Target, an Rrf2 family transcriptional regulator from a Saprospiraceae bacterium: MIFLSFYHFSINIFILLLHMLSKTSKYGLKATTHMVSHHEAGKLFKVEELSTELQIPKHFLAKVMLDLTKKGILSSVKGPRGGFYFSDIQLEFTPADVIFALENDDFLRTCIMEIRPCDLQKTCPFHNKYSVIKQEIISGLQCNTFRDLISTS

Starting nanobody: QVQLVESGGGLVQAGGSLRLSCAASGFTADISAMHWYRQAPGKEREWVAAIYVFNGTTHYADSVKGRFTISRDNAKNTVYLQMNSLKPEDTAVYYCNVTTYSDDTPTEEYWGQGTQVTVSS

Predicted starting complex, target first:
Amino acid sequence: MIFLSFYHFSINIFILLLHMLSKTSKYGLKATTHMVSHHEAGKLFKVEELSTELQIPKHFLAKVMLDLTKKGILSSVKGPRGGFYFSDIQLEFTPADVIFALENDDFLRTCIMEIRPCDLQKTCPFHNKYSVIKQEIISGLQCNTFRDLISTS
Amino acid sequence: QVQLVESGGGLVQAGGSLRLSCAASGFTADISAMHWYRQAPGKEREWVAAIYVFNGTTHYADSVKGRFTISRDNAKNTVYLQMNSLKPEDTAVYYCNVTTYSDDTPTEEYWGQGTQVTVSS
């Protein structure tokens, strides 16, 4: 009985975590993590190569990479020898920063019940507990900068 | 056309405070990030702090963490550097730097002319 309740609760929490992130955010994390894993001074990453390696549709990945560049998380070089890269300063970003850039402003405020933003606490009975769970997930994604991840990869 | 105008530099005693400002104007592309750099005489220019426009995320060099605060005026394209607990090693020319993005242009950087900060012992 207790084991079944724990297993069912774990499955529900996992499903909720999957709904926290859009496909855009998941692909953004996948692309930036790949770039970190293969980081070399002066190396540029082309959308075609990332698309093939990560099995992400090229047009969708291109939009994600450009959005991250517009927001200053990535940099780009134009032309046939161009591509995307992290500048030295941009390596101070964390995986959580990628999520915040690609999600709406309401990411942390989204109610687990999907009724309304959790900043309206009187209308969301799970706000306090859900806020703690969200913050723990975000804290885990904020623990390391991309620079830190390069040194462990 | 594009202008970055730093102000607020000067002479201050160790332990004192200064607030630098950088007013950004003339940009046609979207500003993605605003930065402060500094260069002491005879040394390489070093990054000090960054603020990112999309959500106000800030980053600091280890040498200034806890003493300096970067901020941006929501109503203006103006970035500030509040410098507290100043030390003689903070003496440098401080430069404003802005990065931009547009659909047809790669990442571009723009630099101000700098403002002198001198911290006396």

The site combined the target's helical residues L66, T69, K70 and K71, a loop and strand running from G72 to K78, and a patch including I89, E92 and F93. On the binder, H35, Y37 and W47 surrounded target I89. In CDR2, Y52 and H59 met target F93, and F54 lay against target K71, I73 and A101. In CDR3, Y101 rested on target L66, T69 and K70, and T107 hydrogen-bonded to the backbone of target S76.

Numbering is sequential along each chain, not by an antibody scheme. Each trial made swaps in the template, the best design up to that point. All structures, gains, losses and ties here were computed rather than measured.

## Trial 1

F to S at position 54, T to I at 57 and T to P at 107 looked like a large downgrade in silico. No reliable binding pose emerged. Serine probably could not replace the ring against target K71, I73 and A101, and proline lacked a hydrogen-bond donor for target S76.

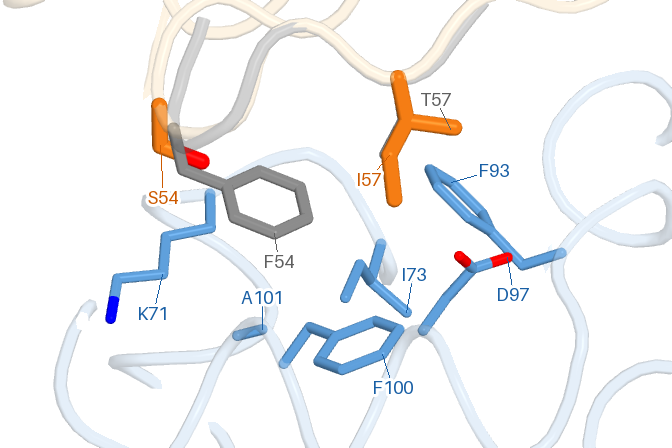
Swaps to S54 and I57, overlaid on the earlier pose near target K71, F93 and A101, with old side chains gray, new ones orange and target residues blue. Throughout, dashed lines are the polar contacts of just the one model drawn; a bond that most other predictions lack is treated as absent in the text.

## Trial 2

With F to Y at position 54 and Y to G at 101, predicted binding weakened sharply. The variant could not be placed with confidence. Glycine removed the ring covering target L66, T69 and K70, while tyrosine added a hydroxyl at a largely nonpolar contact. Either could have hurt.

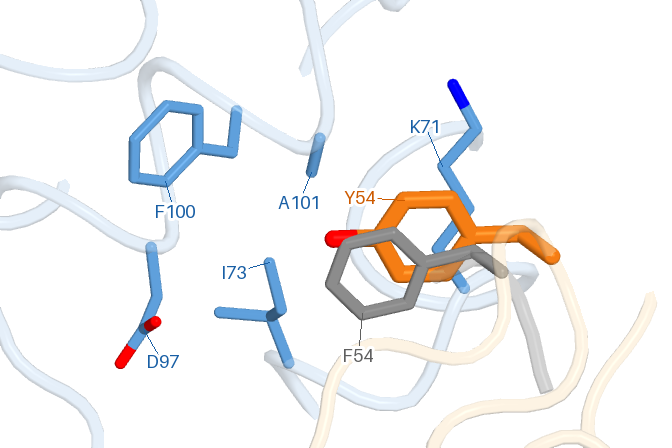
F to Y at position 54, beside target K71, I73 and A101.

## Trial 3

Given S to Y at position 32 and Y to V at 52, the binder was expected to bind far less strongly. Its placement became uncertain. S32 had only grazed target T69 through G72, where a large ring may not have fitted. Valine may have been too short to cover target G72 and F93 as Y52 had.

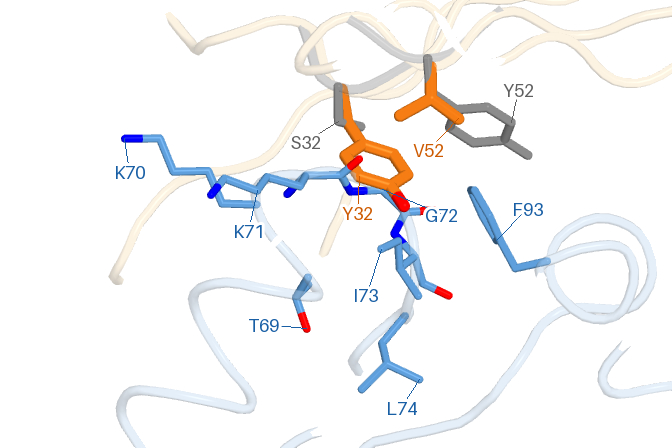
Swaps to Y32 and V52, overlaid on the earlier pose near target K70, G72 and F93.

## Trial 4

For S to P at position 32 and P to G at 106, the computed verdict was beneficial, and this variant became the template. P32 settled against target G72, while G106 gave up proline's contact with target V77. Binder F54 gained contacts with target D97 and F100, and target K78 hydrogen-bonded to binder Y101 instead of the backbone of binder D104. The loops may have seated more closely, though neither swap was tested alone.

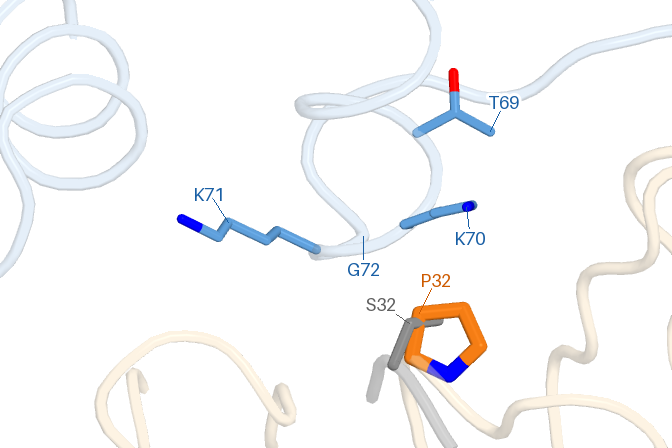
S to P at position 32, beside target T69 through G72.

## Trial 5

Next to the template, a variant with T to S at position 57, D to E at 103 and T to R at 107 was predicted to bind far worse. It had no dependable pose. T107 had lain against target S75 and bonded to the backbone of target S76 through both backbone and side chain. Long, charged arginine may have disrupted that pairing, while serine lacked T57's methyl group near target F93.

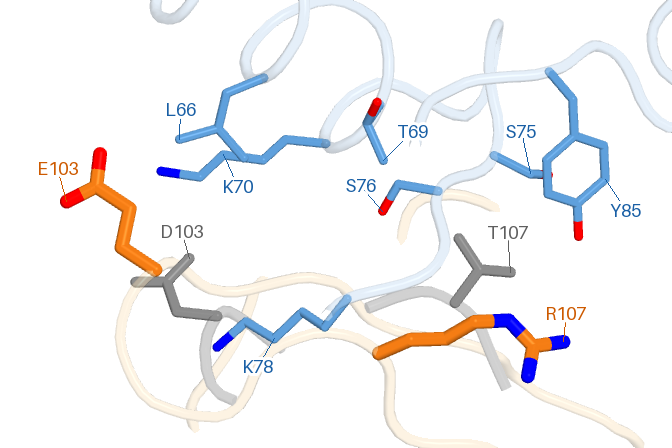
Swaps to R107 and E103, near target K70, S75, S76 and K78.

## Trial 6

Modelling V to L at position 53, Y to L at 101 and D to G at 103 suggested a large downgrade. L53 lost valine's contact with target K71, and G103 made no lasting contact. L101 kept target K70 but lost L66, T69 and the hydrogen bond to K78, suggesting that a broad ring covered this helix better than a branched chain.

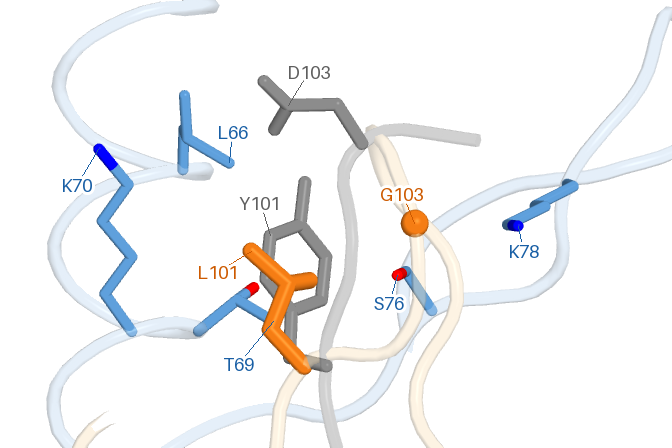
Swaps to L101 and G103, near target L66, T69, K70 and K78.

## Trial 7

With F to Y at position 54 and D to G at 103, modelled binding weakened. Y54 kept target K71 but lost I73, D97, F100 and A101, perhaps because its hydroxyl was costly to bury. The G103 backbone gained a hydrogen bond to target K78, while binder Y101 lost its own.

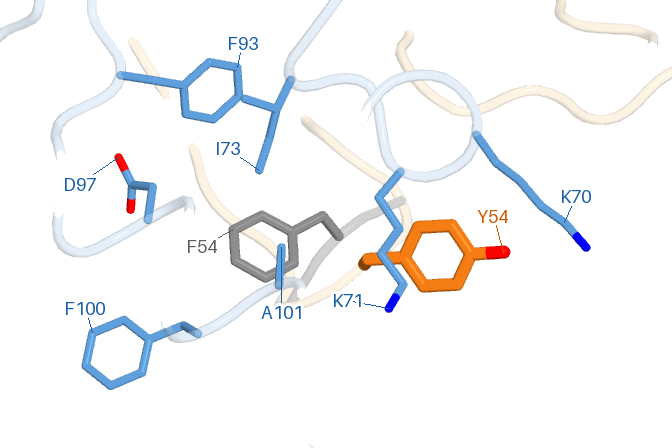
F to Y at position 54, among target K71, I73, D97, F100 and A101.

## Trial 8

After N to Y at position 55, Y to F at 101 and G to T at 106, the binder was predicted to hold the target far less strongly. No trustworthy pose was available to explain why. F101 lacked the hydroxyl for bonding to target K78, and the other swaps added bulk where the binder had only brushed target F100, S76 and K78.

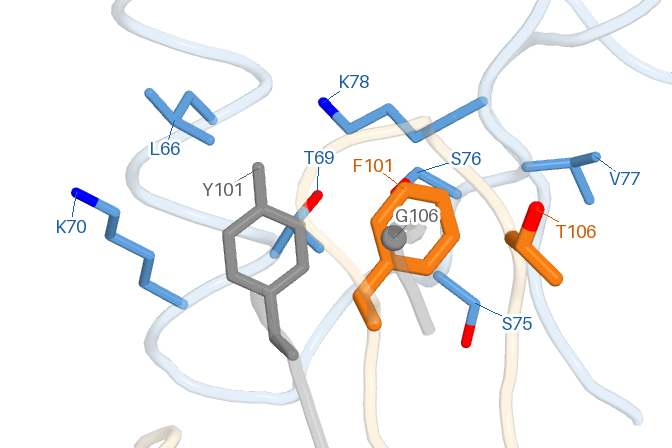
Swaps to F101 and T106, overlaid on the earlier pose near target T69, S76 and K78.

## Trial 9

For D to E at position 104, G to W at 106 and T to W at 107, the predicted verdict was strongly detrimental. No convincing complex formed. Two adjacent tryptophans may have crowded the target strand at S75 and S76, where backbone hydrogen bonding required a close approach.

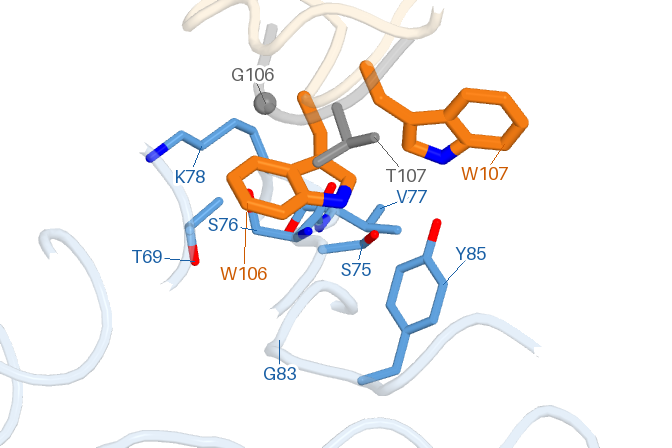
Swaps to W106 and W107, overlaid on the earlier pose near target S75 through K78.

## Trial 10

Against the template, a variant with A to G at position 29, M to D at 34 and N to S at 55 was computed to bind far worse. The contacts did not explain this. Positions 29 and 34 had no stable target contact before or after, S55 still skimmed target F100, and binder H59 even gained a bond to the backbone of target E92. Position 34 usually faces a nanobody's core, so a charge there may have disturbed the fold.

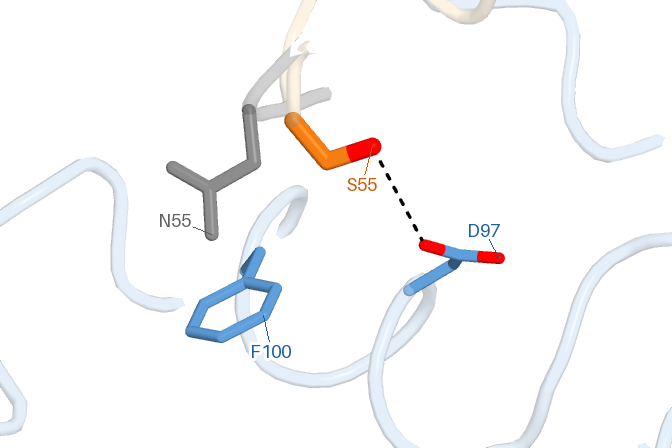
N to S at position 55 near target D97 and F100, with the old binder overlaid on the new pose.

## Trial 11

Checked in silico, Y to Q at position 52, F to L at 54 and G to R at 106 looked like a major downgrade. The pose was unresolved. Polar glutamine may have suited target F93 poorly, and leucine may have covered less of the surface between target K71 and F100. Arginine's part could not be separated.

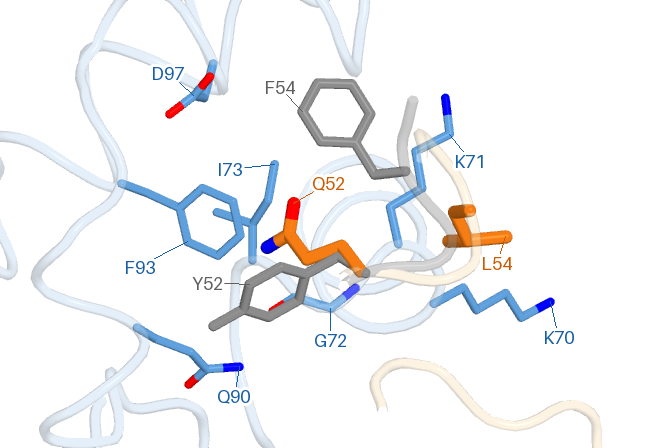
Swaps to L54 and Q52, overlaid on the earlier pose near target K71, G72 and F93.

## Trial 12

With V to D at position 53, D to T at 104 and T to N at 107, predicted binding fell steeply. D53 lost valine's contact with target K71 despite their opposite charges, hinting that nonpolar contact mattered more there. T104 stayed marginal to target K78. N107 kept target S75 and a hydrogen bond to S76, but lost the backbone pairing.

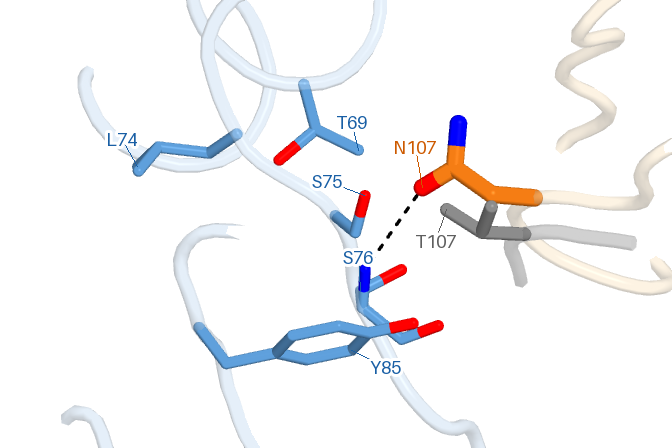
T to N at position 107, beside target S75 and S76.

## Trial 13

Given P to Q at position 32, Y to L at 52 and T to N at 105, the binder was expected to bind more strongly, and it became the template. Q32 kept the contact with target G72, added one with K70, and hydrogen-bonded to the target backbone at T69 and K70. L52 still covered target G72 and F93, and N105 remained peripheral.

Elsewhere, binder W47 reached target E92, binder A50 met target F93, and binder H59 traded contact with target E92 for a hydrogen bond to D97. Binder F54 lost target I73 and D97. Glutamine's amide plausibly helped by satisfying exposed carbonyls at the helix end, but no variant isolated it.

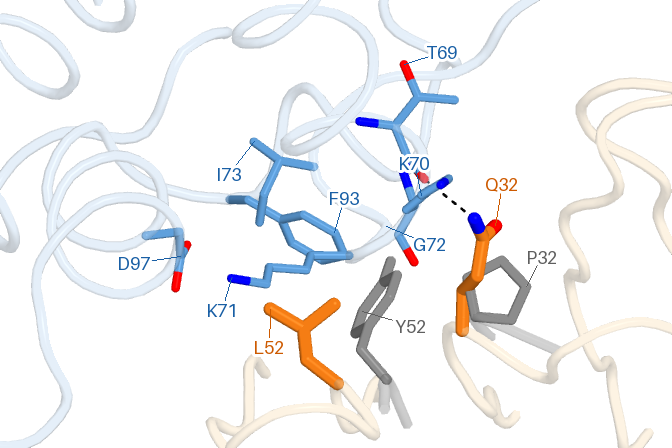
Swaps to Q32 and L52, near target T69, K70, G72 and F93.

## Trial 14

For L to S at position 52, Y to E at 101 and S to V at 102, the computed verdict was heavily detrimental. No pose could be trusted. Serine and glutamate probably offered too little nonpolar surface to replace L52 on target F93 and Y101 on target L66, T69, K70 and K78, even with those lysines near the new negative charge.

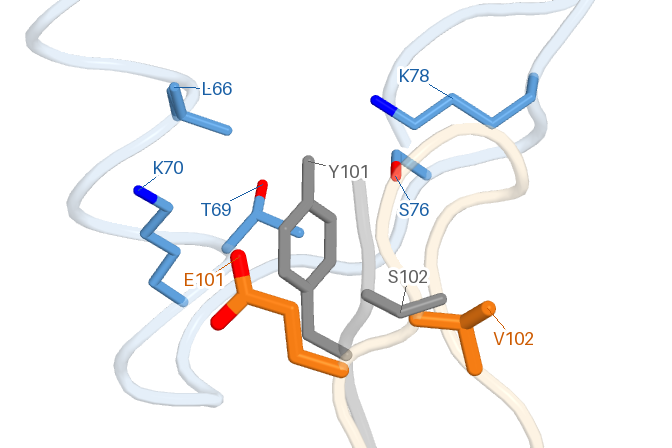
Swaps to E101 and V102, overlaid on the earlier pose near target L66, K70 and K78.

## Trial 15

Next to the template, a variant with Y to F at position 101, G to P at 106 and T to N at 107 was predicted to bind about equally well, and it was not carried forward. F101 kept target L66, T69 and K70 but lost K78, which binder P106 now touched. N107 lost the backbone pairing with target S76, kept the other bond to it and added one to target S75. These changes may have cancelled out. Thus F101 and N107, seen in trials 8 and 12, were tolerable in this setting.

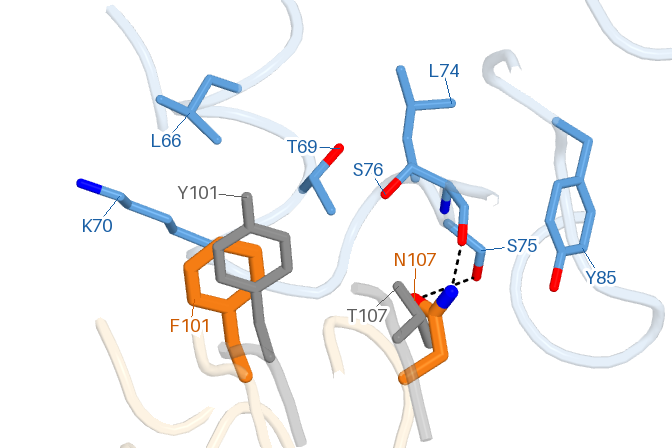
Swaps to F101 and N107, near target L66, T69, K70, S75 and S76.

## The resulting design

The best design came from trial 13 and was predicted to bind far better than the start. It carried Q32, L52 and N105, plus G106 from trial 4.

Final sequence: QVQLVESGGGLVQAGGSLRLSCAASGFTADIQAMHWYRQAPGKEREWVAAILVFNGTTHYADSVKGRFTISRDNAKNTVYLQMNSLKPEDTAVYYCNVTTYSDDNGTEEYWGQGTQVTVSS

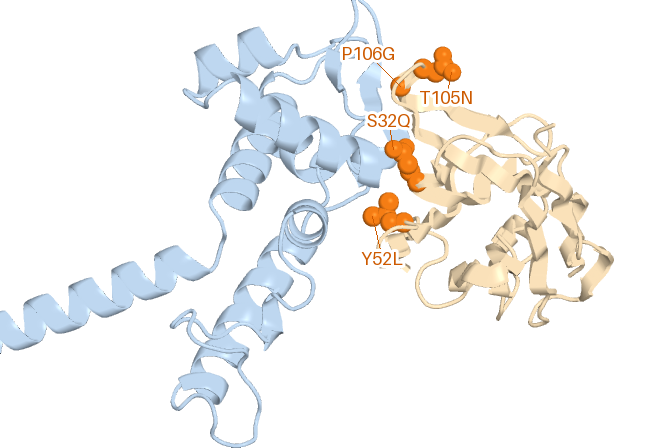
The whole final complex, with the target pale blue, the binder pale orange and side chains that differ from the start as orange spheres.

The predictions favored a binder with an aromatic ring at 101 over target L66, T69 and K70, and phenylalanine at 54 against target K71, F100 and A101. They favored glutamine at 32 to reach the target backbone, leucine or tyrosine at 52 over target G72 and F93, and a compact hydrogen-bonding residue at 107 beside target S75 and S76. Binder H35, Y37 and W47 around target I89, and binder A50 and H59 at target F93, completed the interface but were never varied.

Because swaps always came in groups, the warnings are tentative. The predictions argued against removing the ring at 101, replacing F54, putting small or polar residues at 52, adding a charge at 34 or 53, and crowding 106 and 107 with bulky side chains.